Researcher: The target is the organic solvent tolerance-like N-terminal domain-containing protein from Commensalibacter.

Target sequence: MKLKFLNKATLFMAAAGAVMLLSSASAMAKGEIYNSTGVVVGHIDENGNIYDNKTGFKGRLQKDGSVYGQDNKLVGRVDTNGAIFDKTNVQVGQYDATNGNIYNARREVIGHLQKDGNVYTADATLIGKVDPGNVIGAIMLLKHD

Starting minibinder: MSSASSELFRDAGDIIREAVRGGGASAELAAMFPPDLSDEELRARVEEARTGPNARLFRRLFFRALAEFPQ

Co-folded model of the target and the binder:
């Protein structure tokens, strides 16, 4: 899989993980995104708007798992099984809620979202924390780092 | 983050220490990280494992422990 998975467009598709998008009571991923030192680096608001503290508005997450960029064009989506798709409906990743792993298209672990919200890189480095189940925030941390 | 916020943020060393001391870690992970290491020794060993010749094995063992971590 190309590094484009981690660029702006891929980030938003990957950020639409299967978290809360299973239409549970709090299906919208929301909340503050912290780095490893506890500093807020971004957030997702109640309406699905995605913000990065350095660059501002980054895009919007819809309840159906679709992610749109600043230009209001589709970036990608995540289905209820955790599969992560780009704007052309090609799978570029997978989140597995049973073990917390986030995989790229080659089924390699690229990170991990722990149930308490801690986020780790593939080389076992804690890079931050998000609300439990916020895969979008986890992917933003993984790309930013 | 070794204060109250350390309970909110768990680095790899925190996960490993709890898994090893709690008996949930594999024998291989427990051998790499004995339960009585100091904080400094533990984190130094994690860094060495992350970057050293056993990095692939370490990552496999760590992510298995992380996936099984009780939460």
């Amino acid at each position: 899989m190309k590094l484009k998975f981690l660029n702006k467009a891929t980030l938003f598709m990957a950020a639409a993980g299967a978290v809360m998008l299973l239409s549970s009571a709090s299906a919208m991923a929301k909340g503050e995104i912290y780095n490893s030192t506890g500093v807020v680096v971004g957030h997702i608001d109640e309406n699905g708007n995605i913000y990065d503290n350095k660059t501002g508005f980054k895009g919007r997450l819809q309840k159906d798992g679709s992610v749109y960029g600043q230009d209001n064009k589709l970036v990608g989506r995540v289905d209820t099984n955790g599969a992560i798709f780009d704007k052309t409906n090609v799978q570029v990743g997978q989140y597995d809620a049973t073990n917390g792993n986030i995989y790229n298209a080659r089924r390699e672990v690229i990170g991990h979202l722990q149930k308490d919200g801690n986020v780790y890189t593939a080389d076992a480095t804690l890079i931050g924390k998000v609300d439990p189940g916020n895969v979008i925030g986890a992917i933003m941390l993984l790309k930013h780092d | 983050m070794s204060s109250a916020s350390s309970e909110l943020f768990r680095d790899a060393g925190d996960i490993i220490r709890e898994a090893v001391r709690g008996g949930g870690a594999s024998a291989e992970l427990a051998a790499m990280f004995p339960p009585d290491l100091s904080d400094e020794e533990l984190r130094a060993r994690v860094e060495e494992a992350r970057t050293g010749p056993n990095a692939r094995l370490f990552r496999r063992l760590f992510f298995r422990a992380l996936a099984e971590f009780p939460q």

Modeller: All the structures and binding effects here come from computation, not measurement.

Researcher: Is A12S in the binder a favourable change?

Modeller: Yes, it is predicted to be favourable, and it is carried forward. In binder helix 1, A12 only grazes target Y120 and A124. Serine adds a hydroxyl with little extra bulk and hydrogen bonds to the backbone of A124, which plausibly explains the gain. Binder I15 also settles against target Y120, while binder L66 stops packing on target Q114.

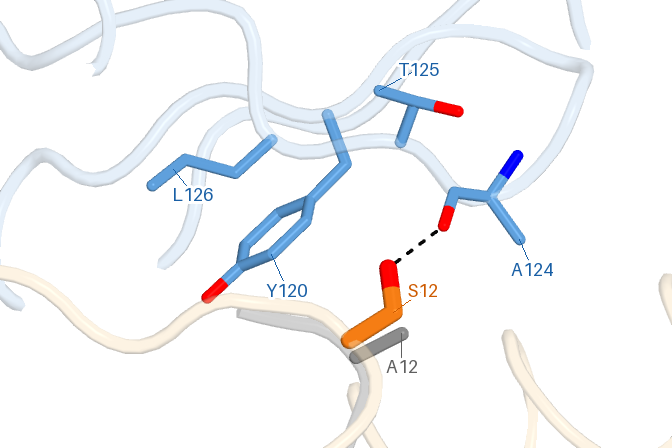
Binder A12S near target Y120, A124, T125 and L126, with the old side chain gray, the new one orange and target residues blue. These views use one predicted model apiece and draw its polar contacts as dashes; a bond that most other predictions lack is treated as absent in the text.

Researcher: Does F69L impair binding?

Modeller: Yes, predicted binding is impaired, so the best design so far keeps phenylalanine. This position lies in the binder's C-terminal loop, where either side chain only brushes target Q114. The contacts don't explain the loss.

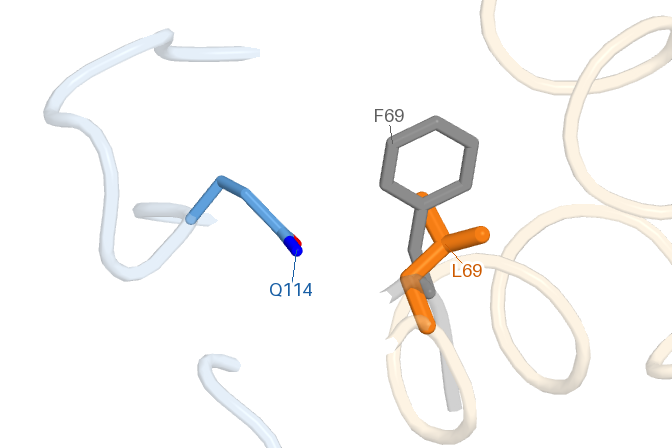
Binder F69L beside target Q114.

Researcher: What is the expected outcome of L8F, R59K and F69L together?

Modeller: Probably improved binding, and all three are kept. In the binder's N-terminal loop, L8 makes backbone hydrogen bonds to target N118 and K129. F8 retains only the K129 bond but lays its ring against target Y34 and K129. In helix 4, K59 rests on target D123 as arginine does, and adds a salt bridge to it. L69 still hardly reaches target Q114.

Binder F9 also gains contact with target S36 and G128, and binder Q71 makes a backbone hydrogen bond to target Q114. This round can't assign the credit, although F69L alone is predicted to hurt.

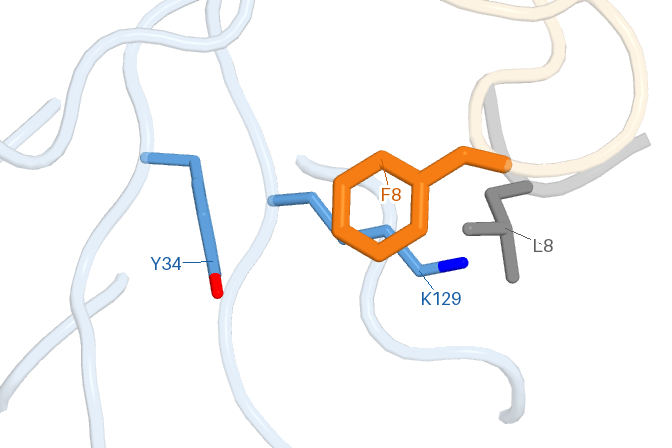
Binder L8F beside target Y34 and K129.

Researcher: Would the A65L variant bind better or worse than the best design so far?

Modeller: Far worse in the prediction, so alanine stays. Neither residue at this helix 4 position has a lasting contact with the target. Yet binder I15 loses its packing on target Y120, and binder F63 loses target V109. I infer that the larger leucine disturbs how the binder's helices sit together, shifting residues that do reach the target.

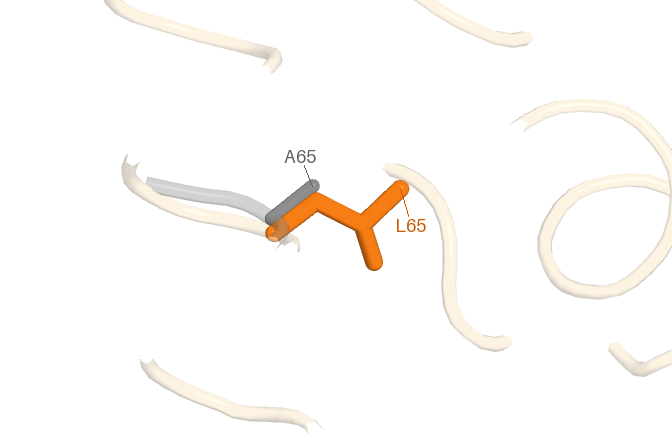
Binder A65L, with no target residue near enough to be drawn.

Researcher: Quick check on F8L, F62W and F63R together: gain, loss, or wash?

Modeller: A large predicted loss, and none is kept. Binder F8 lies against target Y34 and K129. In helix 4, F62 covers target Y120 and A124, and F63 covers target V109, H112 and A122. The variant can't be placed reliably on the target, so its contacts are unknown. Enlarging one ring and replacing its neighbour with a charged side chain could spoil this largely nonpolar patch, but no single substitution can be blamed.

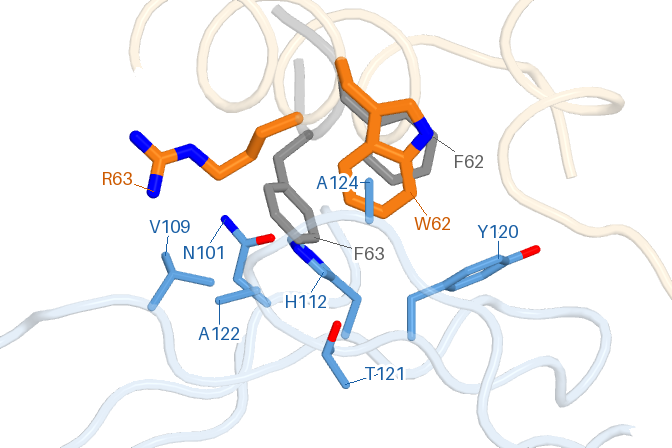
Binder F63R and F62W with target residues including V109, H112, Y120, A122 and A124.

Researcher: Is F8Q a favourable substitution?

Modeller: Yes, the prediction favours it, and it joins the best design so far. Glutamine gives up the ring's packing on target Y34 and K129, but the binder backbone here again hydrogen bonds to both N118 and K129 of the target. Binder F9 loses target S36 and G128. An aromatic ring seems unnecessary at position 8. Leucine makes the same two backbone bonds, so any advantage specific to glutamine is unexplained.

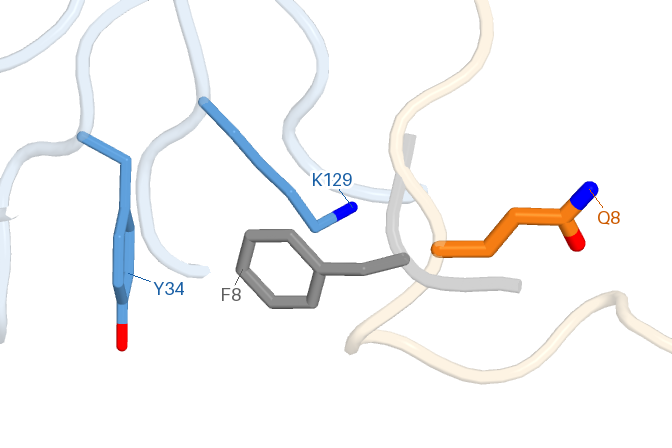
Binder F8Q beside target Y34 and K129.

Researcher: Does P70A impair binding?

Modeller: Yes, modelled binding is weaker, and proline stays. In the binder's C-terminal loop, P70 only skims target K115, whereas A70 packs against target N99. Meanwhile binder L66 loses both its packing and its backbone hydrogen bond with target Q114. Proline restricts the backbone, so it may hold the end of helix 4 in a useful position.

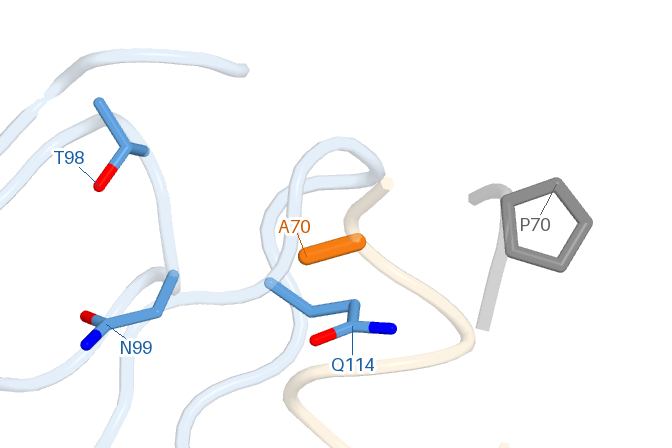
Binder P70A near target T98, N99 and Q114, with the old binder overlaid on the new pose.

Researcher: What outcome is expected from F63N?

Modeller: Probably much diminished binding, so it is dropped. The phenylalanine in binder helix 4 spans target V109, H112 and A122. Asparagine still touches H112 and even hydrogen bonds to it, but reaches neither of the nonpolar residues. Backbone hydrogen bonds from binder Q8 to target N118 and from binder L66 to target Q114 also disappear. One polar contact apparently can't replace a broad hydrophobic one.

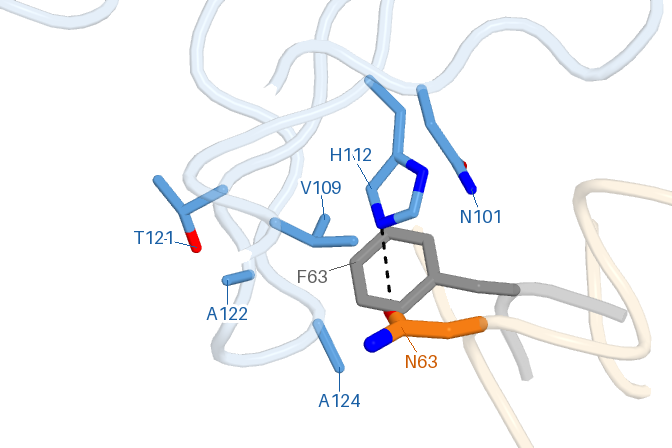
Binder F63N with target residues including V109, H112 and A122.

Researcher: Would K59R bind better or worse than the best design so far?

Modeller: Worse, as modelled, so lysine stays. Both residues reach from binder helix 4 to lie against target D123, but only lysine forms the salt bridge. Since both are positive, the difference probably lies in how the charged tip fits. This reversal suggests that R59K contributes to the earlier gain from three substitutions.

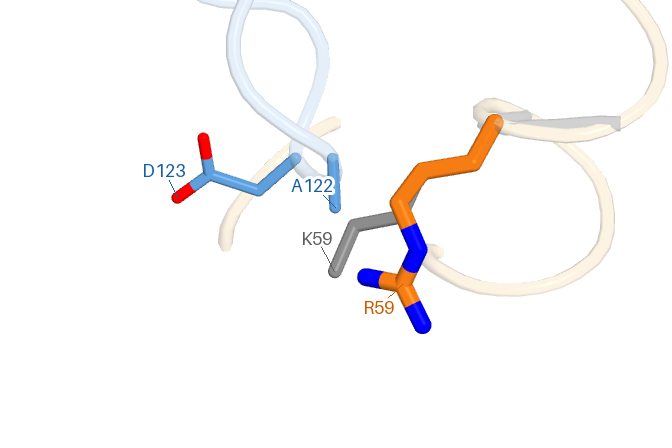
Binder K59R beside target A122 and D123.

Researcher: And E7W: gain, loss, or wash?

Modeller: A large computed loss, and glutamate is retained. E7, in the binder's N-terminal loop, has no persistent contact with the target. Tryptophan packs against target Y34 and K129, so the contacts alone don't account for the result. It may compete for the surface that binder F9 uses, or the lost negative charge may matter.

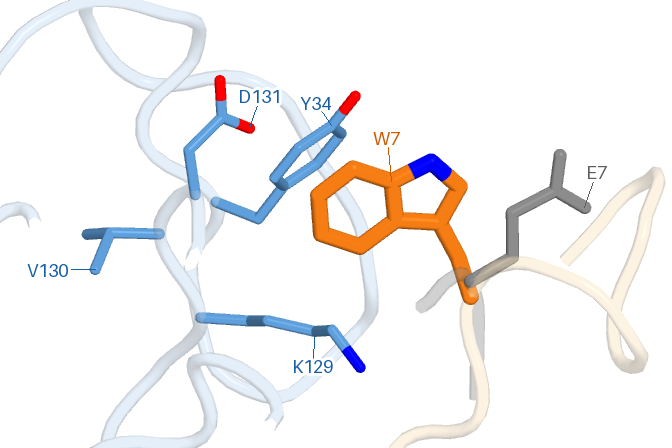
Binder E7W near target Y34, K129, V130 and D131.

Researcher: Is L66F favourable?

Modeller: No, it is predicted to be strongly unfavourable and is discarded. From binder helix 4, leucine fits against target H112, Q114 and Y120, with a backbone hydrogen bond to Q114. Phenylalanine touches the same three but loses that bond. Binder R50, F62 and A67 also lose their packing on target A124, Y120 and N99, respectively. The bigger ring seems to prop the helix out of place.

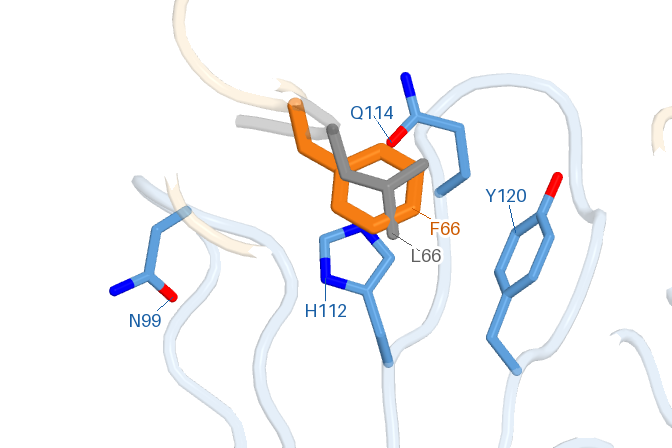
Binder L66F among target N99, H112, Q114 and Y120.

Researcher: Does Q71N impair binding?

Modeller: No, it improves predicted binding and is carried forward. At the binder's C-terminus, Q71 makes a backbone hydrogen bond to target Q114, while the shorter asparagine only brushes target Q114, K115 and D116. However, binder A67 gains a backbone hydrogen bond to K115. The benefit may be indirect, with the tail letting the end of helix 4 seat better.

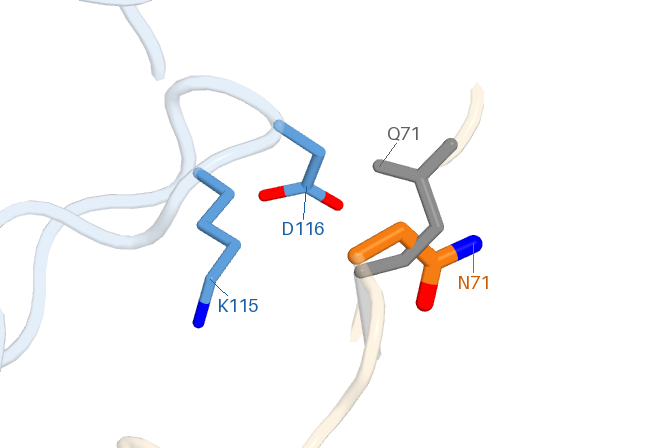
Binder Q71N near target K115 and D116.

Researcher: What is the expected outcome of combining I15V, R50M and N71M?

Modeller: Probably far weaker binding, and all three are dropped. Binder I15 rests on target Y120, and N71 has only glancing contacts. R50, in binder helix 3, packs on target A124 and hydrogen bonds to target T125 and the backbone of D123. No dependable bound arrangement emerges for the variant. Methionine can't supply arginine's hydrogen bonds, and valine has less reach than isoleucine, but their effects can't be separated here.

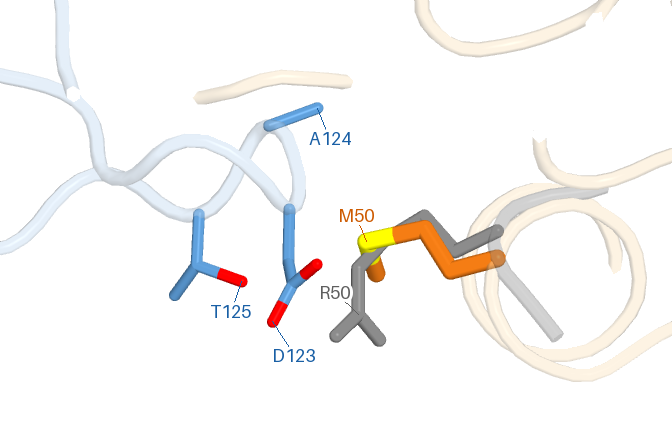
Binder R50M beside target D123, A124 and T125.

Researcher: Would L66Y bind better or worse than the best design so far?

Modeller: Far worse by prediction, so leucine stays. Tyrosine keeps contact with target Q114 and Y120, packs on D116 and hydrogen bonds to D116 and N118. It gives up leucine's packing on H112 and the backbone bond to Q114.

The binder's N-terminal loop shifts too. Q8 loses its backbone bond to target N118, R10 switches its own from target Y120 to N118, and D11 leaves target L126, although F9 gains target S36 and G128. Both aromatics tried at 66 fare badly, suggesting that the site suits leucine's size and shape.

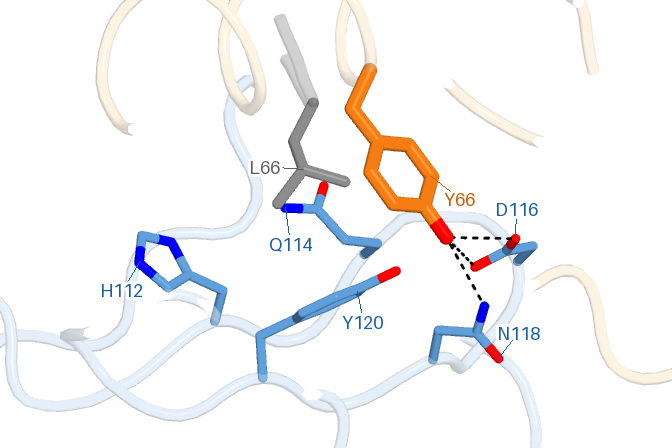
Binder L66Y among target H112, Q114, D116, N118 and Y120.

Researcher: Is R10Y a gain, a loss, or a wash?

Modeller: A predicted loss, and arginine is kept. From the binder's N-terminal loop, R10 forms a salt bridge with target D116 and a backbone hydrogen bond to target Y120. Tyrosine keeps the backbone bond and adds one to target N118, while binder E7 gains contact with target Y34. But the salt bridge goes, as do the backbone bonds from binder A67 and L69 to target K115. The charge pair probably helps secure this part of the interface.

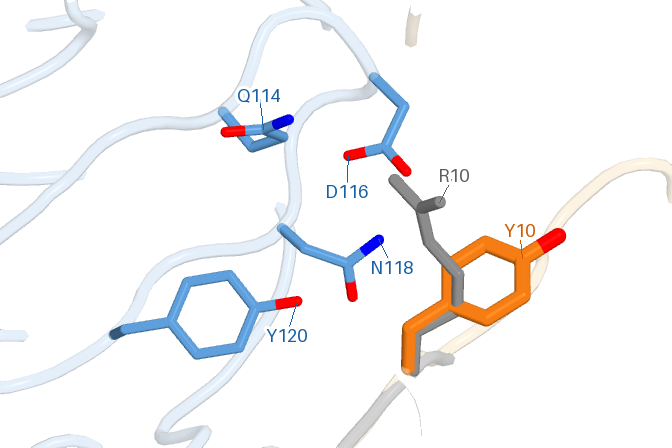
Binder R10Y near target Q114, D116, N118 and Y120.

Researcher: Is A67Q a favourable change?

Modeller: No, it is computed to be unfavourable, and alanine stays. In binder helix 4, both residues pack on target N99, but glutamine loses the backbone hydrogen bond to target K115. Binder L69 loses its bond to K115 too, and binder L66 stops packing on target Q114. A small side chain likely lets this end of the helix approach closely.

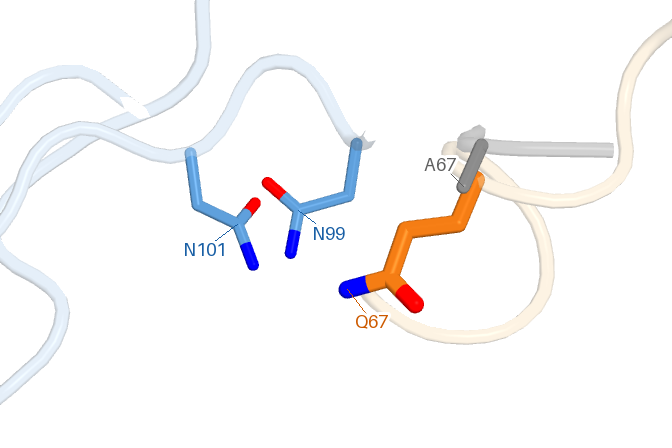
Binder A67Q beside target N99 and N101.

Researcher: Which design is best overall?

Modeller: The one carrying L8Q, A12S, R59K, F69L and Q71N. It is predicted to bind far better than the starting design, and its interface is modelled with confidence.

Final sequence: MSSASSEQFRDSGDIIREAVRGGGASAELAAMFPPDLSDEELRARVEEARTGPNARLFKRLFFRALAELPN

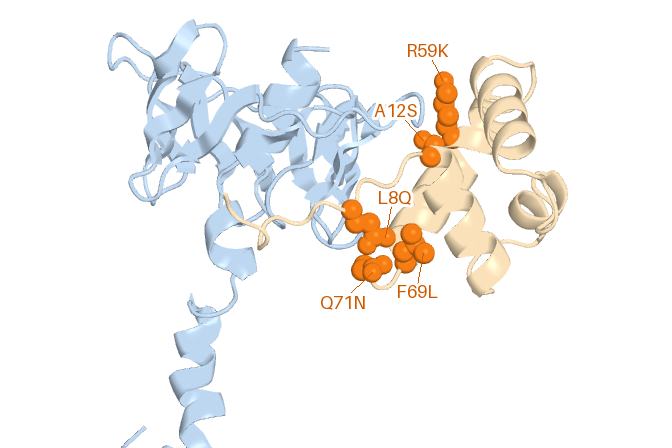
The final complex, with the target pale blue, the binder pale orange and side chains that differ from the start as orange spheres.

Researcher: What does this target want from a binder?

Modeller: The predictions favour a closely fitted hydrophobic face on binder helix 4. That means F58 and F62 on target A124, F63 across target V109, H112 and A122, and leucine at 66 against target H112, Q114 and Y120. Binder F62 and I15 also cover Y120, while binder F9 lies on target Y34, G38, L126 and K129. F9 and F58 are never varied, and I15, F62 and R50 change only in combinations, so their roles rest mainly on contacts.

Around that face, the predictions favour arginine at binder 10 for target D116, lysine at 59 for target D123, and serine at 12 for the backbone of target A124. Binder R50 bonds to the target's D123–T125 loop. Backbone hydrogen bonds from binder 8, 10, 66, 67 and 69 complete the interface, with glutamine preferred to phenylalanine at 8, proline favoured at 70 and asparagine at 71.

They argue against enlarging the binder's alanines at 65 and 67, placing aromatics at 66 or tryptophan at 7, and trading F63 for a small polar residue. New contacts are no guarantee of stronger predicted binding, especially when they cost existing packing, salt bridges or backbone hydrogen bonds.